# Substitutions in a minibinder against Multimerin-2

The target is Multimerin-2 from *Mizuhopecten yessoensis*, possibly a single domain of it.

Target sequence: MNNGHDYHPSTGEFTCDVAGMYLFTLSANVSPGHEMLFCMKYNGHHWRYMAASGSGSHHQTASVSALYRMKHGDIMTVELTRNTDNTMATTTFEGVLLY

Starting minibinder: MNFSSANLSPAERRRLRREIRRQLRRQVRELARLERKNGAVVDDLAGPDAVEGGGAFDDPEDQAREQRIVRRILRLVRLLRQ

Predicted complex (target, then binder):
């Protein structure tokens, strides 16, 4: 199965070809002292948030997973809705067809 | 009887894949229950100021359980793709 979607911080997008149950995972590695809020959007609607902060002196990894039943042509996107100091984080966003 | 070095018969492979699919659905049900328990869905009716710290569950035990379930799901999917 080729899940082929790479996340880009401002334009990450997953387009569903095969209808079914999907597991989405979003993770971010955030620099110390920074705070970020991401939102998964289902067909443009805000659906699920992930807050990530790099407190202390070390990078922090935050992750969220979510189940969603997708139909052909449905789109899941990730939006960065809040970013302290406009720092870019290394992020991954993947969707996996389960059944 | 040792699957690490044996060639499975077609019937044995079908039975194994059926069992893997059964386990996968079980794990998905558990994850769905955990997500409902933790109220991770946000409606934007309250506007942008209503954002709560979704994503990571507040309860460390639930957060760890979610991570374990997700790892199991991904492993089961990988096995089905072999």
């Amino acid at each position: 199965m080729n899940n082929g979607h790479d996340y880009h911080p401002s334009t990450g997008e997953f387009t569903c070809d095969v209808a079914g149950m999907y597991l989405f995972t979003l993770s971010a590695n955030v620099s110390p002292g920074h705070e970020m809020l991401f939102c998964m959007k289902y067909n443009g609607h805000h659906w699920r948030y992930m807050a990530a902060s790099g407190s202390g002196s070390h990078h922090q990894t935050a992750s969220v997973s979510a189940l969603y039943r997708m139909k052909h042509g449905d789109i899941m996107t990730v939006e960065l809705t809040r970013n302290t100091d406009n720092t870019m984080a290394t992020t991954t966003f993947e969707g996996v067809l389960l059944y | 009887m040792n699957f690490s070095s044996a060639n499975l018969s077609p019937a044995e492979r079908r039975r194994l894949r059926r069992e893997i699919r059964r386990q996968l659905r079980r794990q998905v049900r558990e994850l769905a229950r955990l997500e409902r328990k933790n109220g991770a869905v946000v409606d934007d009716l309250a506007g942008p100021d209503a954002v709560e710290g979704g994503g990571a569950f507040d309860d460390p035990e639930d957060q760890a359980r979610e991570q374990r379930i997700v790892r199991r799901i991904l492993r089961l999917v990988r096995l089905l793709r072999q």

All structures here are computed models of the complex, and all binding outcomes are predictions drawn from them, not measurements.

## Helix 1 and the target's L67

For the first round's variant, E35->A, G55->P and E66->Y, predicted binding deteriorates sharply. In the starting design, which serves as the baseline, E35 in helix 1 forms a salt bridge with the target's R48, E66 in helix 2 hydrogen-bonds to the target's S65, and G55 in the connecting loop grazes the target. The variant cannot be placed reliably, so the loss of both carboxylates is only a possible cause.

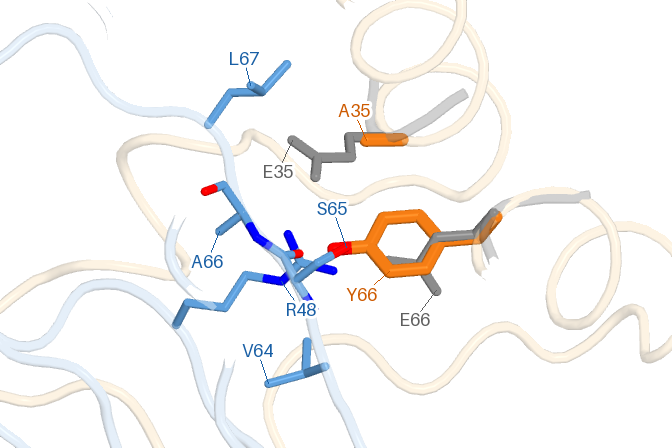
E35->A and E66->Y laid onto the earlier pose near the target's R48 and S65, with old side chains gray, new ones orange and target residues blue. Only one of the repeated predictions is pictured each time, with dashes for its possible hydrogen bonds; the text counts only contacts that most of the models share.

Per the model, L31->Y with E35->M probably impairs recognition of the target. Tyrosine keeps the leucine's contact with the target's L67, but methionine gives up the salt bridge without finding a lasting partner, and the binder moves.

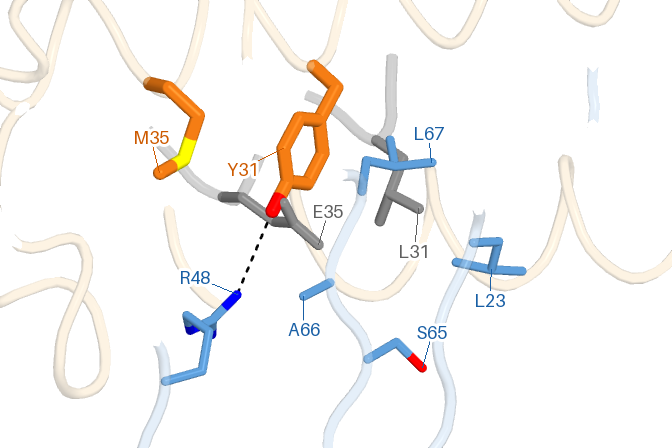
L31->Y and E35->M near the target's L23, R48 and L67.

Grafting E35->L, G47->P and P48->T onto the baseline improves its predicted grip, and this variant becomes the baseline. The salt bridge is again lost, but L35 settles against the target's L67, a natural hydrophobic partner. In the loop, P47 makes no regular contact and T48 brushes the target's H46. The binder repositions, and its E66 gains a hydrogen bond to the backbone of the target's S65. No single substitution can be credited.

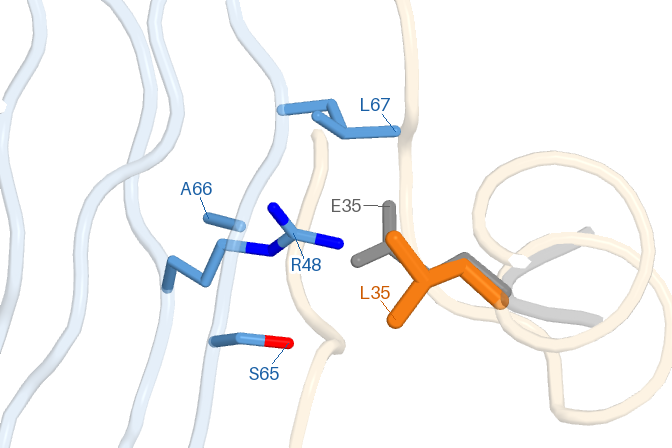
E35->L near the target's R48, S65 and L67.

## The loop and the target's H46 to Y49

With V51->P and R81->N, binding probably persists about unchanged, and the baseline stands. The binder's V51 loses a faint contact with the target's H46 and W47, while R81 in helix 2 loses a hydrogen bond to the backbone of the target's L97. Neither interaction appears essential.

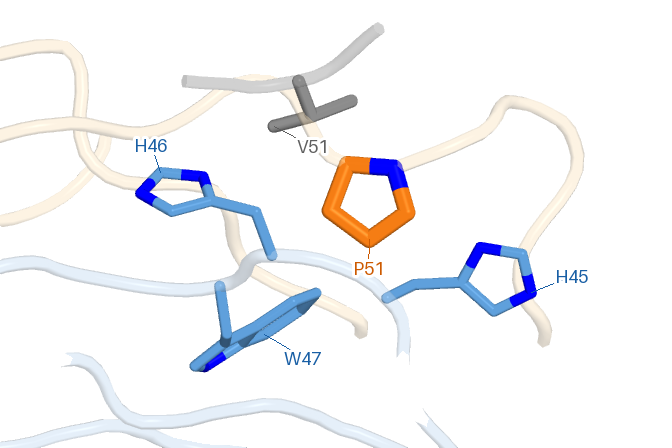
V51->P near the target's H45, H46 and W47.

The model indicates that A40->I with A46->P enhances recognition, and both are carried into the baseline. Isoleucine rests against the target's R48, which alanine scarcely reached, and P46 lightly meets the target's W47. The binder's D49 and A50 now hydrogen-bond to the backbone of the target's H46, with A50 also lying against W47. Proline restricts backbone motion and may help hold the loop against this target strand, though its effect is not isolated.

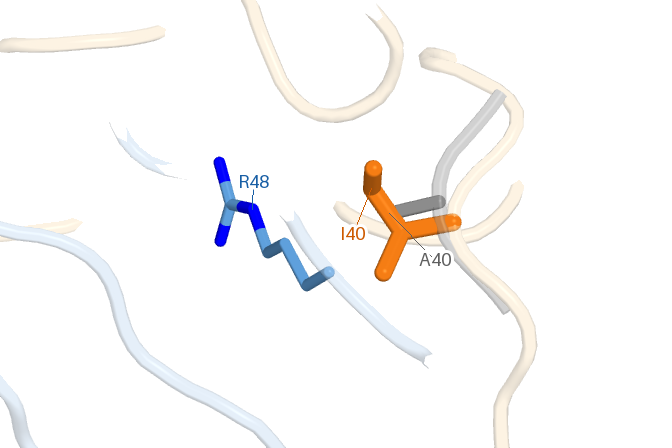
A40->I beside the target's R48.

Introducing L35->M and R81->Y loosens the modelled grip, so neither is kept. Methionine extends beyond the target's L67 to S65 and A66, while tyrosine, like the arginine before it, only skims the target. The binder's D49 and A50 lose their bonds to the target's H46, which may outweigh the broader contact.

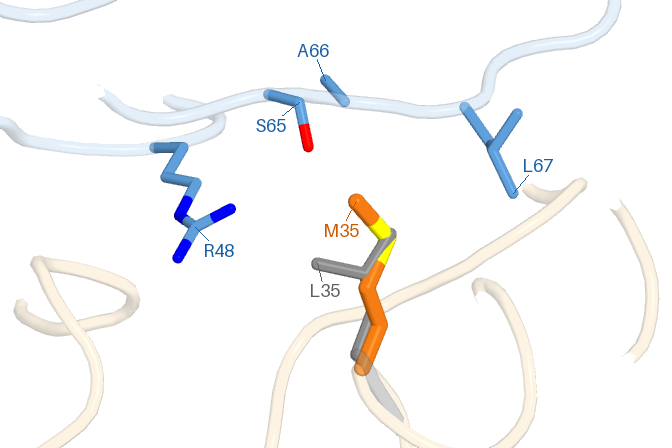
L35->M near the target's S65, A66 and L67.

For V28->Y, G54->F and E66->H together, predicted binding falls steeply, and the baseline is retained. The binder's V28 normally sits against the target's L67 and Y99, and G54 lies near the target's Y49. The binder's E66 by now pairs with the target's R48 as well as S65. Crowding or the lost charge could be responsible, but no trustworthy complex emerges to distinguish them.

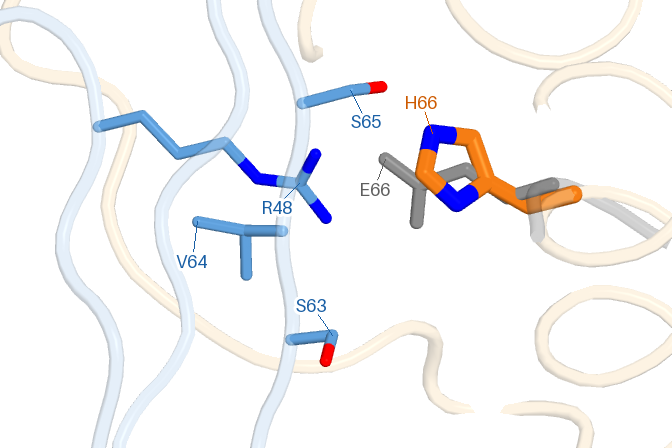
E66->H laid onto the earlier pose near the target's R48 and S65.

According to the model, A50->L with V51->P leaves recognition essentially intact, and the baseline does not change. Leucine preserves alanine's backbone bond to the target's H46 and its contacts with W47 and Y49, while position 51 stays marginal. A main-chain bond can survive a change of side chain, which may explain the tolerance.

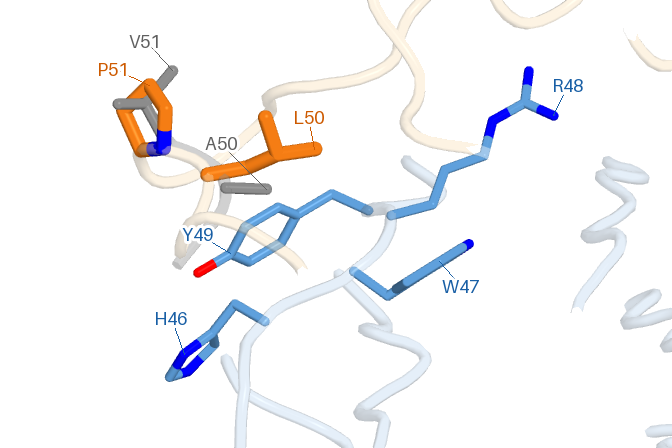
A50->L and V51->P along the target's H46 to Y49.

Placing E52->L and R81->L on the baseline weakens its predicted hold, and both are dropped. The loop's E52 lies against the target's L37 and Y49 and forms a salt bridge with the target's R82, whereas leucine retains only Y49. The binder's L81 meets the target's M1, and the loop's bonds to the target's H46 disappear. The glutamate may therefore help anchor the loop.

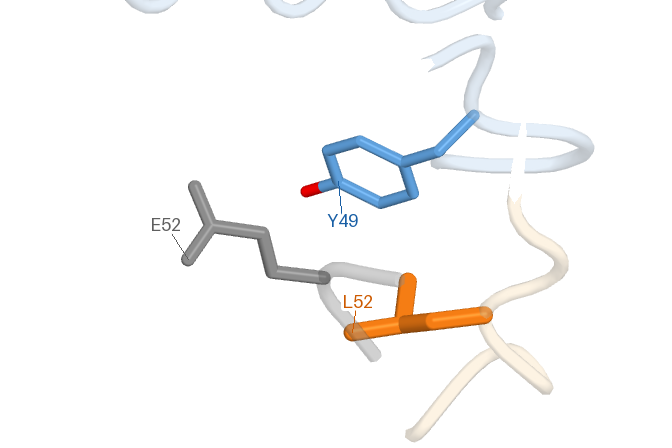
E52->L beside the target's Y49, with the old binder laid onto the new pose.

## Helix 2 and its neighbours at the target's R48 and S65

For the variant with E66->V and R81->L, binding probably deteriorates, leaving the baseline in place. Valine can reproduce neither the salt bridge to the target's R48 nor the hydrogen bonds to S65, and neither new side chain keeps a regular contact. The binder's D43 gains bonds to the backbone of the target's L67 and R69, but the loop's bonds to the target's H46 are lost.

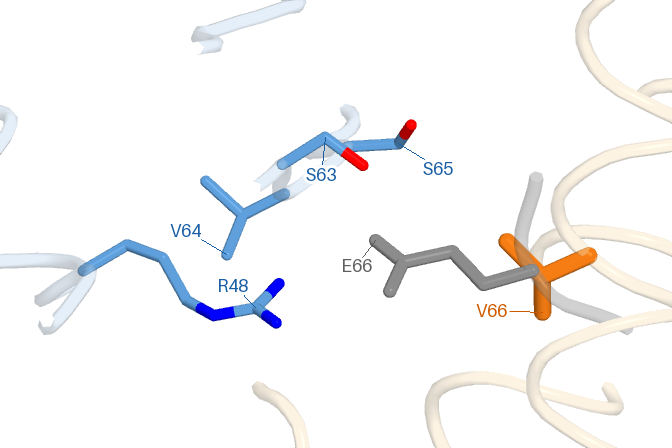
E66->V near the target's R48 and S65.

In the model, D44->Q with E66->H severely impairs recognition, and the pair is discarded. The binder's H66 still hydrogen-bonds to the target's S65 and touches V64, but forms no salt bridge. The loop's Q44 gains a backbone-mediated bond to the target's W47, while D49 and A50 release the target's H46. A polar side chain at position 66 thus seems insufficient without the negative charge.

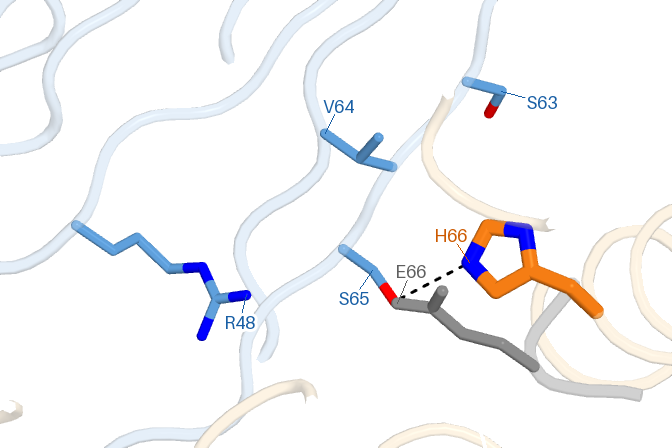
E66->H near the target's R48, V64 and S65.

Adding E52->W, F57->E and I73->W greatly loosens the predicted grip, so the baseline remains. These substitutions remove the salt-bridge partner of the target's R82, an aromatic ring against the target's R48, and a compact side chain against the target's L23 and L98. The variant has no dependable placement, and the cause stays unresolved.

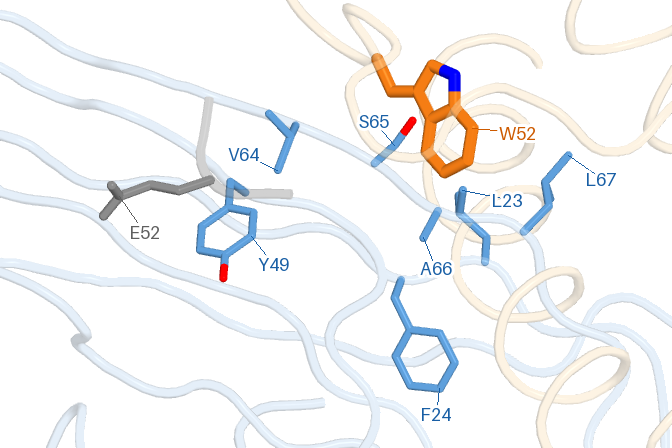
E52->W laid onto the earlier pose, with the target's L23, Y49 and V64 to L67 drawn.

With D43->Q and E66->Y, predicted binding drops drastically, and neither is adopted. In the baseline, the binder's D43 and E66 form salt bridges with the target's R69 and R48, respectively. Neutral replacements cannot supply that charge pairing, a plausible reason why the model finds no convincing arrangement.

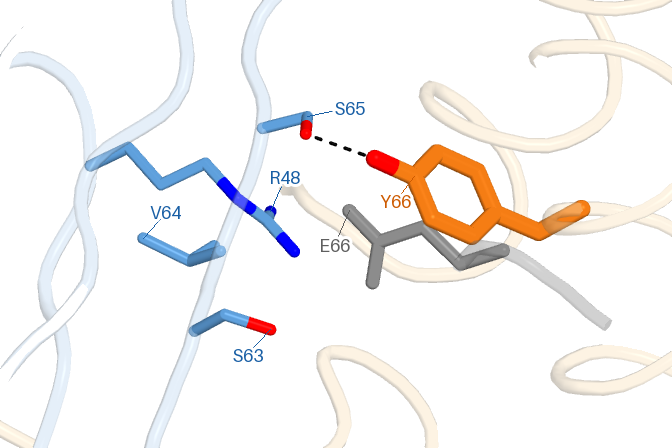
E66->Y near the target's R48 and S65.

## Hydrophobic side chains around the target's R48 and S65

Per the model, L35->F, I40->Y and F57->L probably impair recognition, and the baseline is kept. The binder's F35 spreads across the target's S65 to L67 and Y40 maintains contact with the target's R48, but L57 hardly reaches that arginine. The binder's E66 loses its salt bridge, and I73 leaves the target's L23. Redistributing bulk around the arginine may disturb its charge pairing.

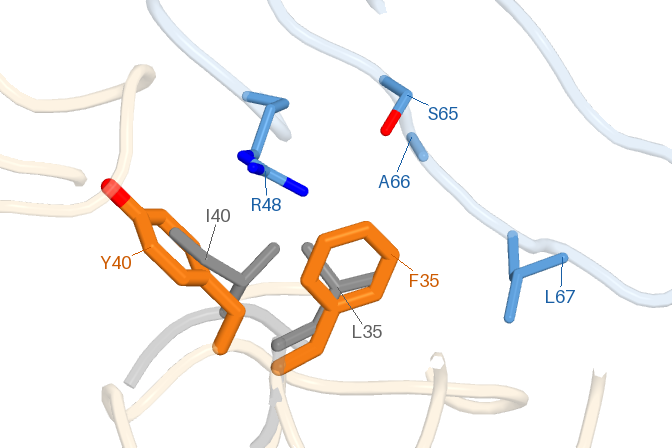
L35->F and I40->Y near the target's R48, S65 and L67.

Grafting L35->V and Q67->L onto the baseline loosens its modelled grip considerably, and both are set aside. The shorter valine leaves the target's L67 and only grazes R48, while position 67 in helix 2 loses its contact with the target's S63. The loop's bonds to the target's H46 also vanish. Either substitution could be responsible.

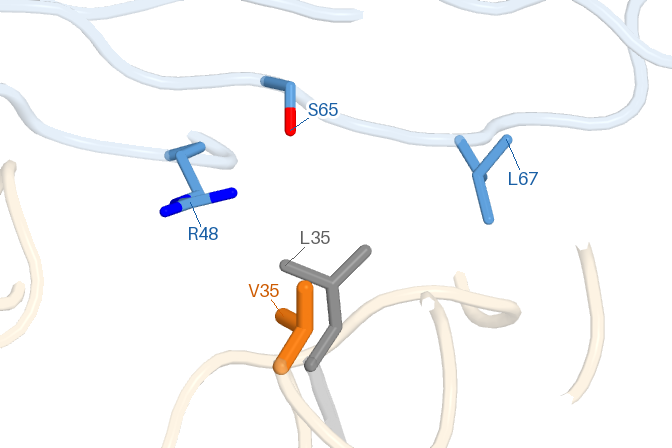
L35->V near the target's R48, S65 and L67.

For I40->Y, G53->L and V70->I, binding probably deteriorates greatly, so the baseline holds. Positions 40 and 53 keep their partners, the target's R48 and, faintly, Y49. In helix 2, I70 meets the target's T25 and S65 in place of L23, exchanging a hydrophobic partner for polar ones, and the loop again releases the target's H46. Added bulk may be to blame, but the contacts do not show where.

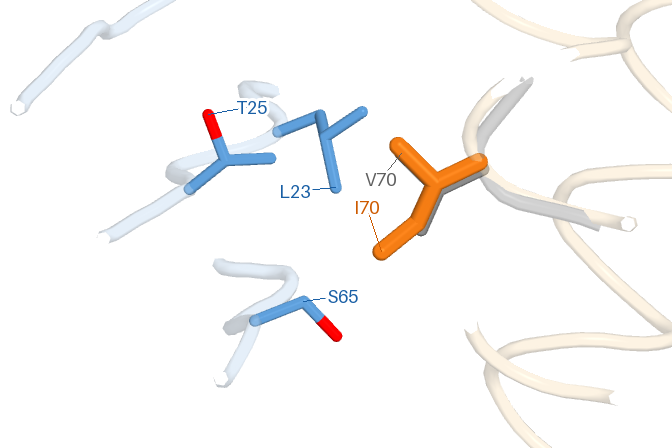
V70->I near the target's L23, T25 and S65.

The model indicates that A32->R with E66->L strongly impairs recognition, and neither is retained. A long, charged side chain replaces an alanine at the edge of the target's L67, and leucine removes the binder's polar links to the target's R48 and S65. No reliable complex is obtained to separate these effects.

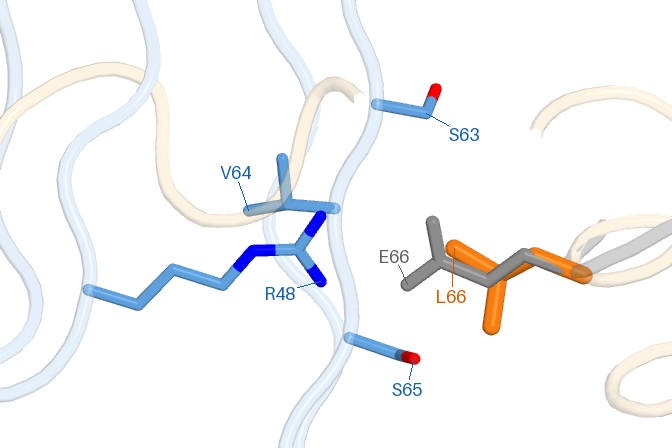
E66->L laid onto the earlier pose near the target's R48 and S65.

## The interface as a whole

The best design is the baseline from round five, carrying E35->L, A40->I, A46->P, G47->P and P48->T. It is predicted to bind better than the start, with a confidently modelled interface.

Final minibinder: MNFSSANLSPAERRRLRREIRRQLRRQVRELARLLRKNGIVVDDLPPTDAVEGGGAFDDPEDQAREQRIVRRILRLVRLLRQ

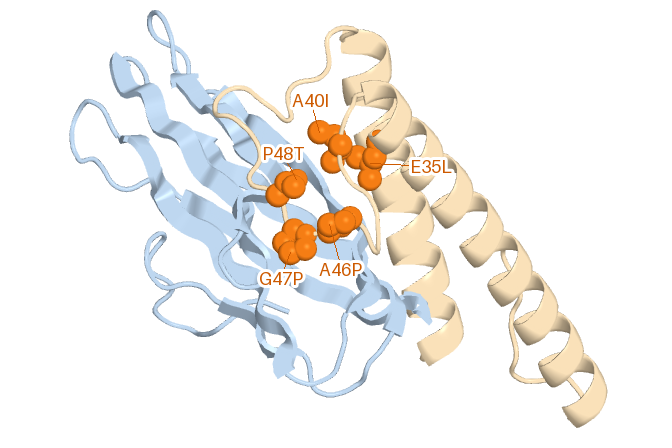
The final complex, with the target pale blue, the binder pale orange and side chains that differ from the start as orange spheres.

The predictions favor moderately sized hydrophobic side chains on both helices. The binder's V28, L31 and L35 cover the target's L67, while V70, I73, L74 and V77 cover the patch formed by the target's L23, V96 and L98. At position 35, variants with methionine, phenylalanine, valine or alanine all fare worse in the models, although none is tested alone.

They also favor acidic side chains at binder positions 43, 52 and 66, facing the target's R69, R82 and R48. The evidence is strongest for E66, which also bonds to the target's S65: every variant lacking it has weaker predicted binding, though always alongside other substitutions. The binder's I40 and F57 provide nonpolar contact with that same R48.

Finally, the predictions favor a loop whose D49 and A50 bond to the backbone of the target's H46, an arrangement that many weaker variants lose. Binder positions 50 and 51 appear tolerant. The changes to avoid are those that neutralize the acidic anchors, put large aromatic rings at the helices' hydrophobic contacts, or draw the loop away from the target's strand.